Target: PglD N-terminal domain-containing protein, from Bacteria.

Target sequence: MNKINIVICGISDAAEIFYLATIESGLIVAGVVDDSMAGKKWLNFPVNEVASLKDNTKYDFIIIGDIDNCYELAKQLSDLSISDDMYQVCTGLTD

Starting nanobody sequence: DVQLVESGGGLVQPGGSLRLSCAASESIAGIHLLAWYRQGPGEQRELVAVIFKDDRTKYADSVKGRFTISRDNAKNMVYLLMSNLRPEDTAVYYCNRVLYGPWGQGTQVTVSS

Modelled complex:
Amino acid sequence: MNKINIVICGISDAAEIFYLATIESGLIVAGVVDDSMAGKKWLNFPVNEVASLKDNTKYDFIIIGDIDNCYELAKQLSDLSISDDMYQVCTGLTD
Amino acid sequence: DVQLVESGGGLVQPGGSLRLSCAASESIAGIHLLAWYRQGPGEQRELVAVIFKDDRTKYADSVKGRFTISRDNAKNMVYLLMSNLRPEDTAVYYCNRVLYGPWGQGTQVTVSS
């Protein structure tokens, strides 16, 4: 199976819905990042800091899972020089 | 809301080629993930190919090297070029945005001698 690796950035009530939609679409959740949960686990994934995405490029796309803070998270990703083609700000699943 | 309509299916012989089209009702230039899926008889729908906004592509192992996904943002079209078709490629093919709920009617591809 050709793997399409997704990172979920930002944990909120909506993030579990995005996780379920991801696996139902045949995609792989390869990681979870959230600064407030870093060092803990979420749905049995170890949670890393958002900045870890600068050094780990083994993913194809980032889903912002914290809708309420999505502009702040998008700014963090931009500040890490992650291309805006690698994530969608706030509107993908809710359009 | 973007609507996607599949077309171009048909009956082909093994080894043949076919190009599927997916017409979008609105601009696709801002859509980050567009994909083709297929569902064979008695099977679950499976992901076949994905194209990203930056034109990177990924394929299921069963079609890699034989299928090519592409997009034409000026025409609001997504395509699936299928080559060296096999009977196991027989399915209804669907075009959709990844992680989007509603499915179209699809287009039937039948590979038979």
């Amino acid at each position: 199976m050709n793997k399409i690796n997704i990172v979920i950035c930002g944990i909120s009530d909506a993030a579990e819905i995005f996780y379920l939609a991801t696996i139902e679409s045949g995609l792989i959740v390869a990681g979870v990042v959230d600064d407030s949960m870093a060092g803990k686990k979420w749905l049995n994934f170890p949670v890393n800091e958002v900045a870890s995405l600068k050094d780990n490029t083994k993913y194809d796309f980032i889903i912002i899972g914290d809708i309420d803070n999505c502009y702040e998270l998008a700014k963090q990703l931009s500040d890490l020089s992650i291309s805006d083609d690698m994530y969608q700000v706030c509107t993908g699943l809710t359009d | 809301d973007v609507q996607l309509v599949e077309s171009g299916g048909g009956l082909v012989q093994p080894g043949g080629s076919l190009r599927l089209s997916c017409a979008a009702s609105e601009s696709i230039a801002g859509i980050h993930l567009l994909a083709w899926y297929r569902q064979g008889p008695g099977e679950q729908r499976e992901l076949v190919a994905v194209i990203f906004k930056d034109d990177r592509t990924k394929y299921a192992d069963s079609v890699k090297g034989r299928f090519t996904i592409s997009r034409d943002n000026a025409k609001n079209m997504v395509y699936l070029l299928m080559s060296n078709l096999r009977p196991e490629d027989t399915a209804v093919y669907y075009c959709n945005r990844v992680l989007y709920g509603p499915w179209g009617q699809g287009t039937q591809v039948t590979v038979s001698s």

Every structure and outcome below is computed, with outcomes drawn from a model's own scoring of the interface; nothing has been measured, and whether any of these designs really binds is unknown.

## Step 1: Phe52 to Lys

What happens when Phe52, in the binder's CDR2, becomes Lys? (Residues are counted sequentially along each chain.)

The replacement is expected to reduce affinity greatly, so the starting design remains the template. Phe52 packs against the target's Asp60. With Lys52 the model finds no placement it trusts, even though a positive charge might seem welcome beside an acid. The loss of a broad aromatic side chain may outweigh that attraction.

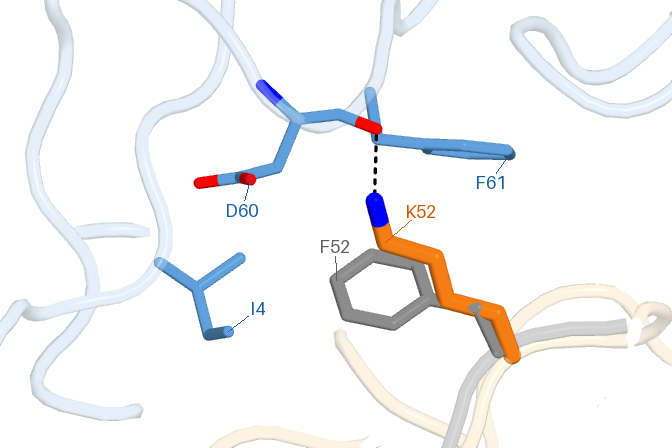
Phe52 to Lys, with the old side chain in gray, the new one in orange and the target's Ile4, Asp60 and Phe61 in blue. Throughout, dashed lines are the polar contacts of just the one model drawn; the discussion ignores those that don't recur across predictions.

## Step 2: His32 to Asn, with Lys58 to Thr

Can the binder do without His32 in CDR1 and Lys58 in CDR2, if Asn and Thr take their places?

Together these replacements are expected to reduce affinity, and the template is unchanged. His32 packs on the target's Phe61, Asp85, Tyr87 and Gln88. Its side chain also hydrogen-bonds to Gln88 and to the backbone of Asp84 and Tyr87. Lys58 forms a salt bridge with the target's Asp60, packs on Asp60 and Ile4, and hydrogen-bonds to the backbone of Lys3. Neither new residue is placed with confidence. Uncharged Thr cannot form the salt bridge, which may be part of the cost, but the pair was tried only together and the blame cannot be divided.

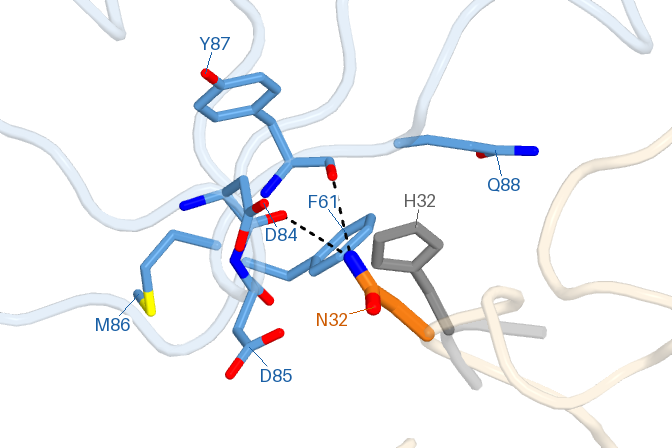
His32 to Asn, beside the target's Phe61, Asp84, Asp85, Met86, Tyr87 and Gln88.

## Step 3: Leu99 to Thr

Leu99 sits in CDR3 against the target's Ala21, Thr22 and Ile63. Would the smaller, more polar Thr serve there?

It is expected to reduce affinity by a wide margin, so the template stands. Leu99 packs on all three of those target residues, while Thr99 has no reliable placement. The likely reason is that Thr offers less greasy surface to a largely nonpolar patch.

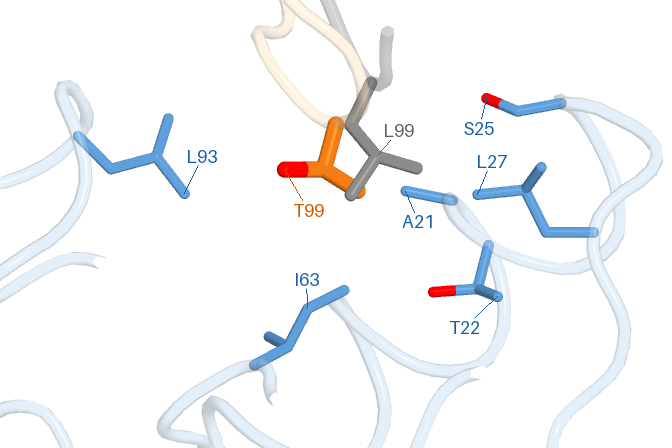
Leu99 to Thr, with the target's Ala21, Thr22, Ser25, Leu27, Ile63 and Leu93.

## Step 4: Asp54 to Tyr, with Val98 to Ile

What if Asp54 in CDR2 becomes Tyr while Val98 in CDR3 becomes Ile?

This pair is expected to enhance affinity, and the design carrying both becomes the new template. Asp54 sits close to the target's Asp85, acid against acid. Tyr54 packs on Asp84 and Asp85 instead, and the binder's Arg56 now forms a salt bridge with Asp85 and hydrogen-bonds to its backbone. Ile98 packs on the target's Leu27, just as Val98 does. There is a price: His32 loses its contacts with Tyr87 and its side-chain hydrogen bond to Gln88. Relief of the charge repulsion is a plausible cause of the gain, though the two replacements were not separated.

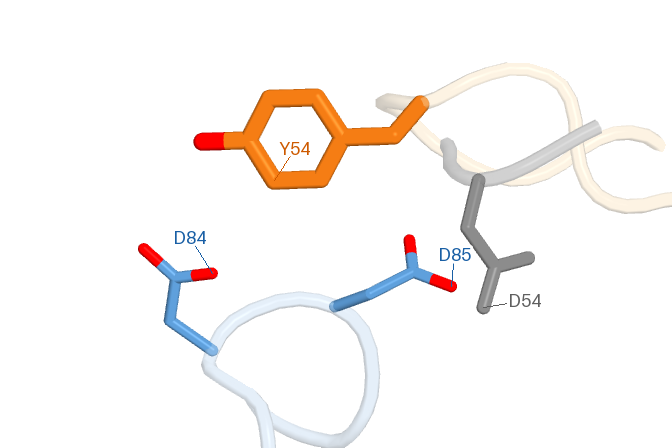
Asp54 to Tyr, facing the target's Asp84 and Asp85.

## Step 5: Arg97 to Tyr

Does it matter if Arg97, a CDR3 residue with no steady contact to the target, becomes Tyr?

Yes: the replacement is expected to reduce affinity, and the template is kept. Tyr97 makes no steady contact either, so the changes lie elsewhere. His32 regains a side-chain hydrogen bond to the backbone of the target's Tyr87, and its own backbone bonds to Gln88. Meanwhile Tyr54 no longer packs on Asp84, Asp61 leaves Asn2, and Leu99 leaves Thr22. This mixture of gains and losses does not clearly explain the result.

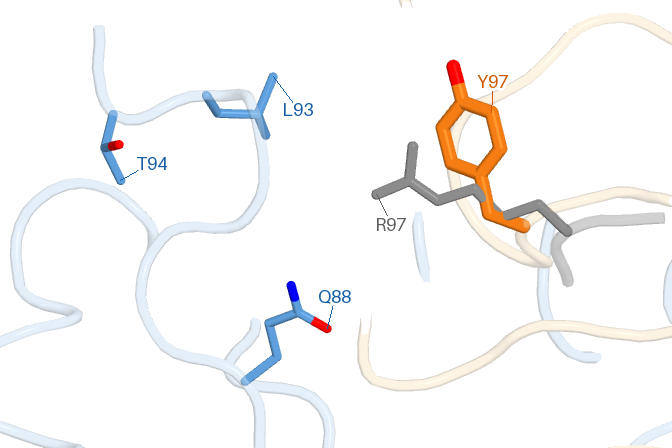
Arg97 to Tyr, near the target's Gln88, Leu93 and Thr94.

## Step 6: Tyr54 to Phe, with Ile98 to Tyr

Would it help to strip the hydroxyl from Tyr54 in CDR2 and to put a Tyr at position 98 in CDR3?

The two replacements together are expected to reduce affinity, leaving the template as it was. Phe54 still packs on the target's Asp85 but no longer on Asp84. Tyr98 looks richer than Ile98: it keeps Leu27, adds Thr22 and Ile63, and hydrogen-bonds to Thr22. Its neighbor Leu99, however, gains Phe18 but loses its packing on Ala21 and Thr22 and its backbone hydrogen bond to Ser25. The larger residue at 98 may be crowding Leu99, though the change at 54 could also contribute.

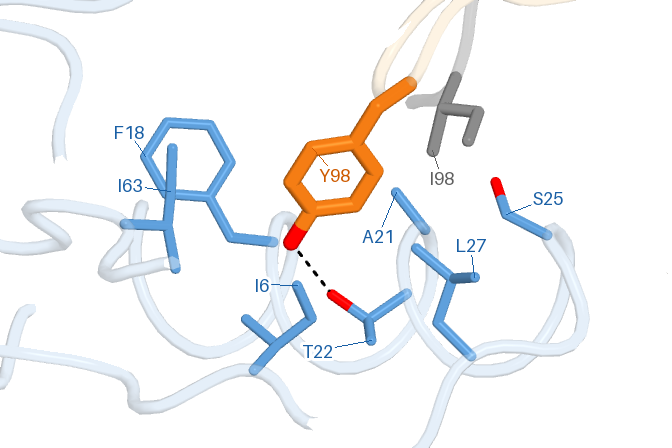
Ile98 to Tyr, among the target's Ile6, Phe18, Ala21, Thr22, Ser25, Leu27 and Ile63.

## Step 7: Leu99 to Gly

How much of position 99's role in CDR3 depends on having a side chain at all?

A great deal, it seems: Leu99 to Gly is expected to reduce affinity severely, and the template does not change. Leu99 packs on the target's Ala21, Thr22 and Ile63, and its backbone hydrogen-bonds to Ser25. Gly99 has no side chain to fill that space, which probably explains why the model offers no placement it is sure of.

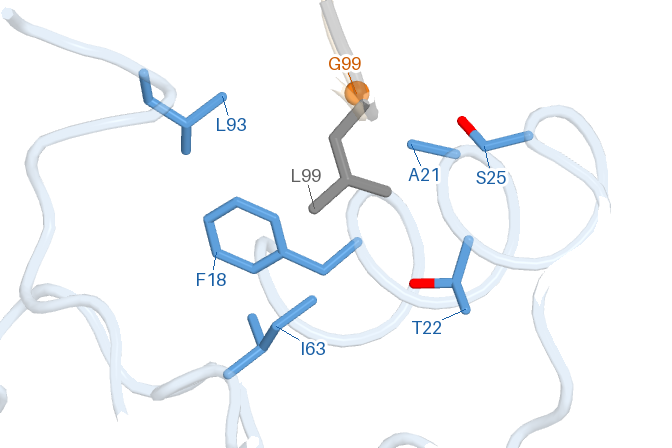
Leu99 to Gly, with the target's Phe18, Ala21, Thr22, Ser25, Ile63 and Leu93.

## Step 8: Lys53 to His, with Ile98 to Trp

Could position 98 in CDR3 take a still larger ring, Trp, while Lys53 in CDR2 becomes His?

This combination is expected to reduce affinity sharply, so the template is retained. Lys53 only grazes the target's Asp85, whereas Ile98 packs on Leu27. Neither His53 nor Trp98 is placed confidently. Trp is much bulkier than Ile and may simply not fit, but with two replacements made at once that remains a guess.

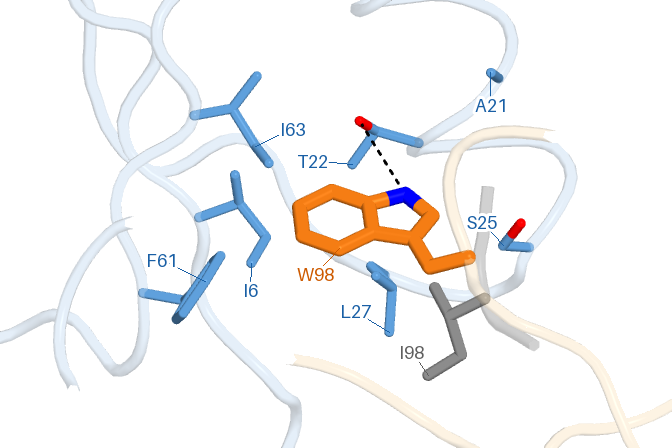
Ile98 to Trp, near the target's Ile6, Ala21, Thr22, Ser25, Leu27, Phe61 and Ile63.

## Step 9: Leu99 to Tyr

Position 99 again: what if Leu gives way to Tyr, which is larger and aromatic but carries a hydroxyl?

The replacement is expected to enhance affinity, and the design with Tyr99 becomes the template. Tyr99 keeps the packing on the target's Ala21, Thr22 and Ile63, reaches Phe18 as well, and hydrogen-bonds to Thr22. The backbone bond to Ser25 is no longer seen, while Tyr54 gains a hydrogen bond to Asp84. A side chain that both covers nonpolar surface and forms a polar bond probably suits this mixed patch.

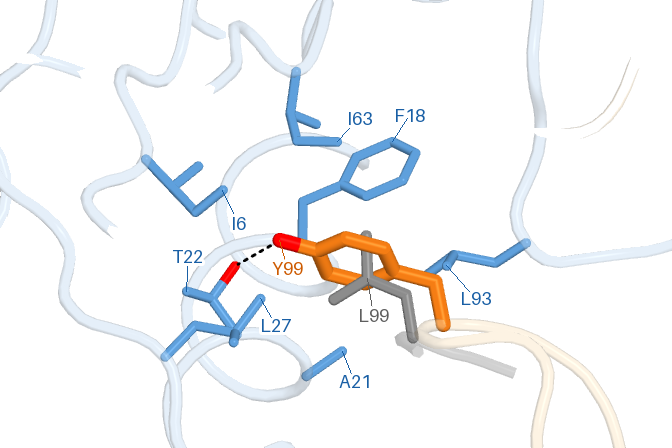
Leu99 to Tyr, with the target's Ile6, Phe18, Ala21, Thr22, Leu27, Ile63 and Leu93.

## Step 10: Tyr100 to Arg

Next door in CDR3, can Tyr100 be exchanged for a long, charged Arg?

Affinity is expected to fall, and the template holds. Tyr100 packs on the target's Thr91 and Leu93, and its side chain hydrogen-bonds to the backbone of Gly92. Arg100 turns to other residues, packing on Thr94 and Asp95 and bonding to the backbone of Asp95. Tyr99 also loses its packing on Phe18. Arg may be a poorer partner than an aromatic ring for Leu93.

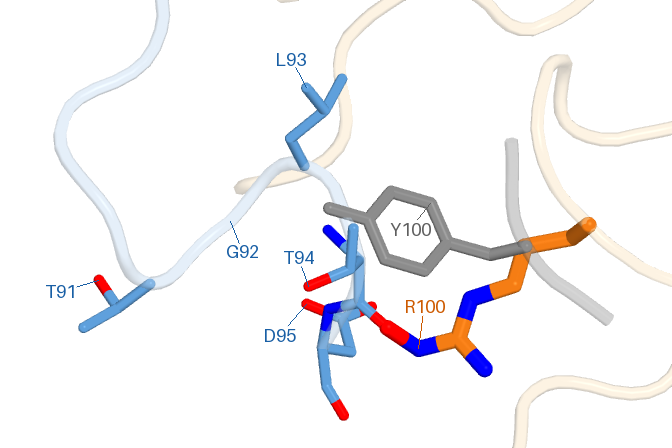
Tyr100 to Arg, beside the target's Thr91, Gly92, Leu93, Thr94 and Asp95.

## Step 11: Tyr100 to Leu

If charge is unsuitable at position 100, does a plain nonpolar Leu do any better against the template's Tyr?

No, this too is expected to reduce affinity, and Tyr100 stays in the template. Leu100 makes only slight contact with the target's Gly92 and Leu93. Asp61 gains a side-chain hydrogen bond to the backbone of Met1, but Tyr54 loses its bond to Asp84 and Tyr99 its packing on Phe18. Leu has neither the ring nor the hydroxyl of Tyr, a likely source of the loss.

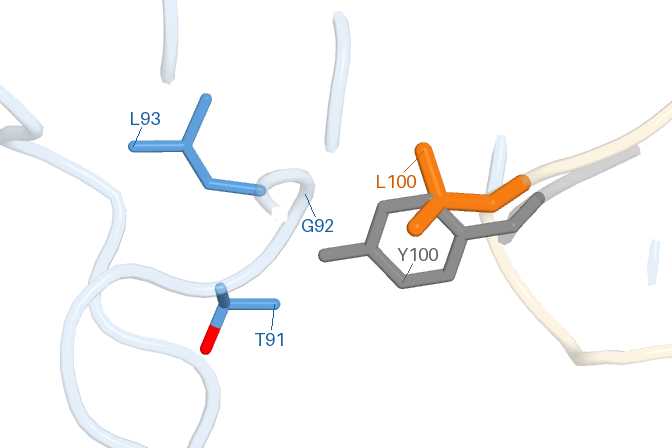
Tyr100 to Leu, with the target's Thr91, Gly92 and Leu93.

## Step 12: His32 to Met, with Lys58 to Arg

What follows when His32 in CDR1 becomes Met and Lys58 in CDR2 becomes Arg, which keeps the positive charge?

The pair is expected to reduce affinity greatly, and the template is not replaced. Arg58 preserves the salt bridge with the target's Asp60 and the packing on Ile4. Met32 still packs on Phe61 and Gln88, but contact with Asp85 and the backbone hydrogen bond to Gln88 disappear. Tyr54 also loses its bond to Asp84, while Arg97 gains a salt bridge with Asp95. Nonpolar Met may suit this partly acidic surface less well than His, yet the pair does not settle which replacement costs more.

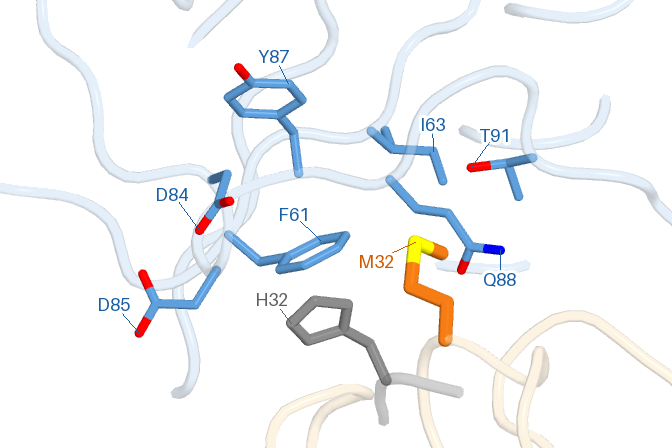
His32 to Met, near the target's Phe61, Ile63, Asp84, Asp85, Tyr87, Gln88 and Thr91.

## Step 13: Val50 to Thr

Val50, in CDR2, packs on the target's Ile4. Does Thr, similar in size but more polar, change anything?

Hardly: the replacement is expected to leave affinity about the same, and the template keeps Val50. Thr50 packs on Ile4 too. The similar size of the two side chains probably accounts for this.

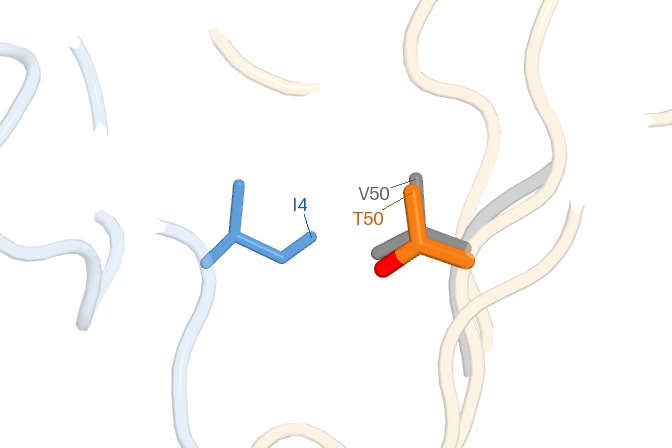
Val50 to Thr, against the target's Ile4.

## Step 14: Arg56 to Met

Can an uncharged Met stand in for Arg56 in CDR2?

The replacement is expected to reduce affinity by a large amount, so Arg56 remains in the template. Arg56 forms a salt bridge with the target's Asp85, and its side chain hydrogen-bonds to the backbone of Asp60 and Asp85. Met56 has no confident position in the model. Without a positive charge it cannot answer these acids, which is the likely reason.

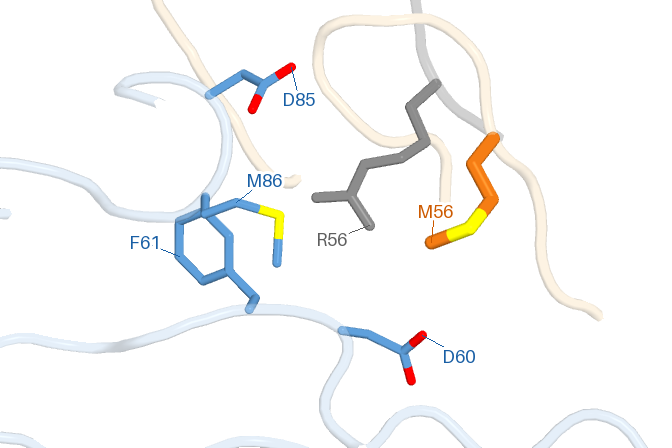
Arg56 to Met, with the target's Asp60, Phe61, Asp85 and Met86.

## Step 15: Phe52 to Val, with Arg56 to Lys

What if the charge at 56 is kept, as Lys, while Phe52, also in CDR2, shrinks to Val?

Affinity is again expected to drop steeply, and the template is unaltered. The whole binder shifts on the target. Phe52 packs on Phe61, but Val52 packs on Ile4. Lys56 forms its salt bridge with Asp60 rather than Asp85. Leu47 gains packing on Ser25 and Lys58 on Gly26, while His32 loses Gln88, Tyr37 its hydrogen bond to the backbone of Ser25, and Tyr54 its bond to Asp84. The smaller side chain at 52 may help to loosen the original placement, but the two changes cannot be told apart.

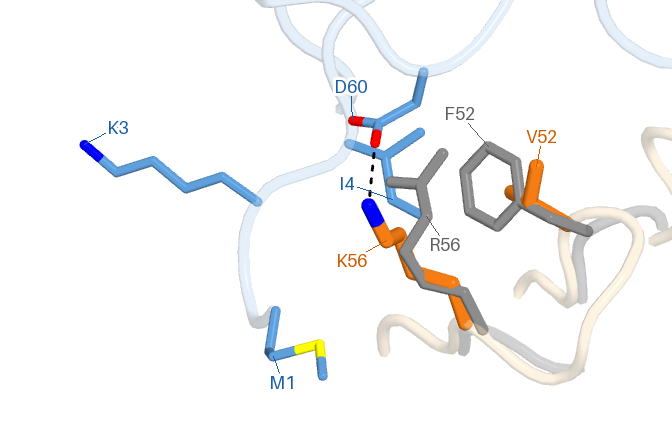
Arg56 to Lys and Phe52 to Val, with the old binder laid onto the new pose near the target's Met1, Lys3, Ile4 and Asp60.

## Step 16: Val50 to His

Thr is tolerated at position 50 in CDR2. Is His?

It is expected to reduce affinity greatly, and Val50 stays in the template. Val50 packs on the target's Ile4, but the model cannot place His50 with confidence. Since Thr is also polar, the greater size of His seems the likelier problem.

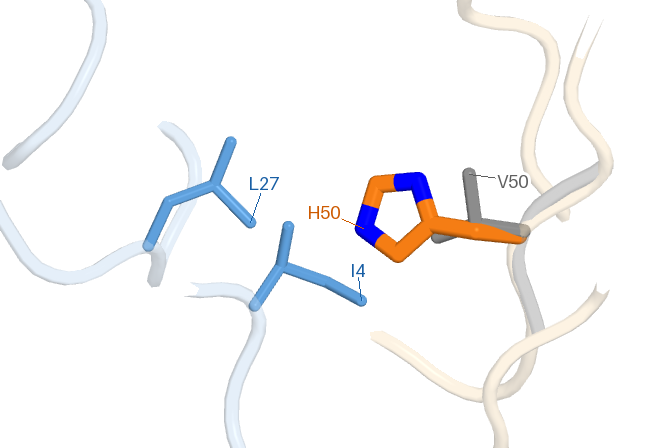
Val50 to His, near the target's Ile4 and Leu27.

## Step 17: Ile31 to Trp

Ile31, in CDR1, only brushes the target's Gln88. What does a much larger Trp do there?

The replacement is expected to enhance affinity, and the design with Trp31 becomes the template. Yet Trp31 touches Gln88 just as lightly as Ile31 does, so the contacts do not explain the gain.

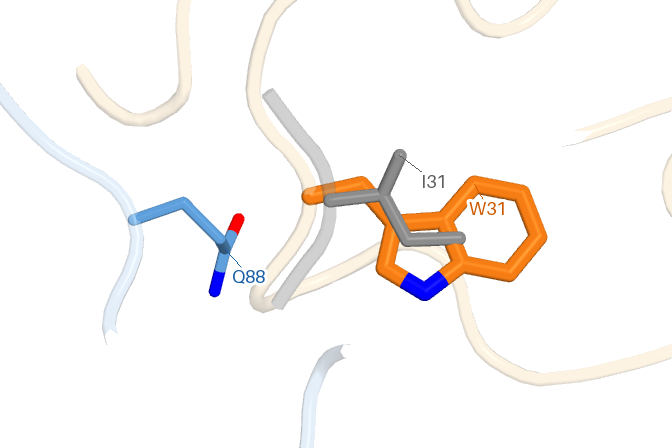
Ile31 to Trp, beside the target's Gln88.

## The design that leads

Which design comes out ahead? It is the one carrying Trp31, Tyr54, Ile98 and Tyr99. It is expected to enhance affinity greatly over the starting design, though the model is only moderately confident in its interface.

Final sequence: DVQLVESGGGLVQPGGSLRLSCAASESIAGWHLLAWYRQGPGEQRELVAVIFKYDRTKYADSVKGRFTISRDNAKNMVYLLMSNLRPEDTAVYYCNRIYYGPWGQGTQVTVSS

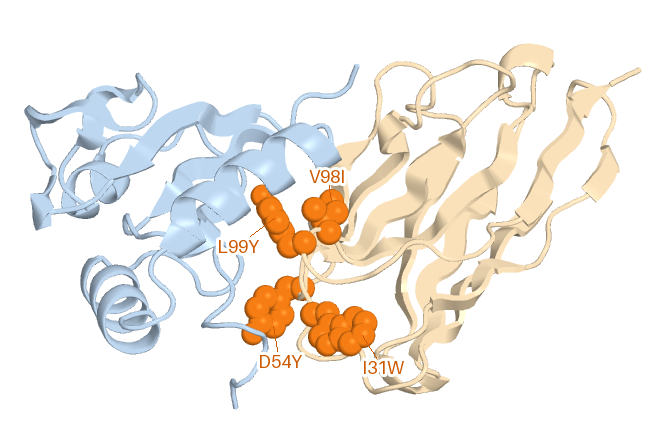
The whole final complex, with the target in pale blue, the binder in pale orange and the side chains that differ from the start as orange spheres.

## What does this target want from a binder?

The predictions favor aromatic side chains in CDR3. Position 99 meets the target's Phe18, Ala21, Thr22 and Ile63, where Tyr is preferred to Leu, and the small Thr and Gly are to be avoided. Position 100 favors Tyr over both Arg and Leu. At 98, Ile against Leu27 is the safe choice; Tyr and Trp fared worse, but only alongside other changes.

In CDR2, the target's Asp60 and Asp85 call for positive charge. Arg56 is strongly favored over Met, and Lys there failed only in company with Val52. Lys58 pairs with Asp60, though its own importance was never isolated. Tyr at 54 looks better than an acid beside Asp84 and Asp85, with the caveat that it arrived together with Ile98. Position 52 favors Phe and rejects Lys, while position 50 needs something compact, Val or Thr, and not His.

In CDR1, His32 is worth keeping, since both designs that lost it did worse, although each also changed Lys58. Trp31 is favored for reasons the contacts do not show, and the same caution applies to keeping Arg97.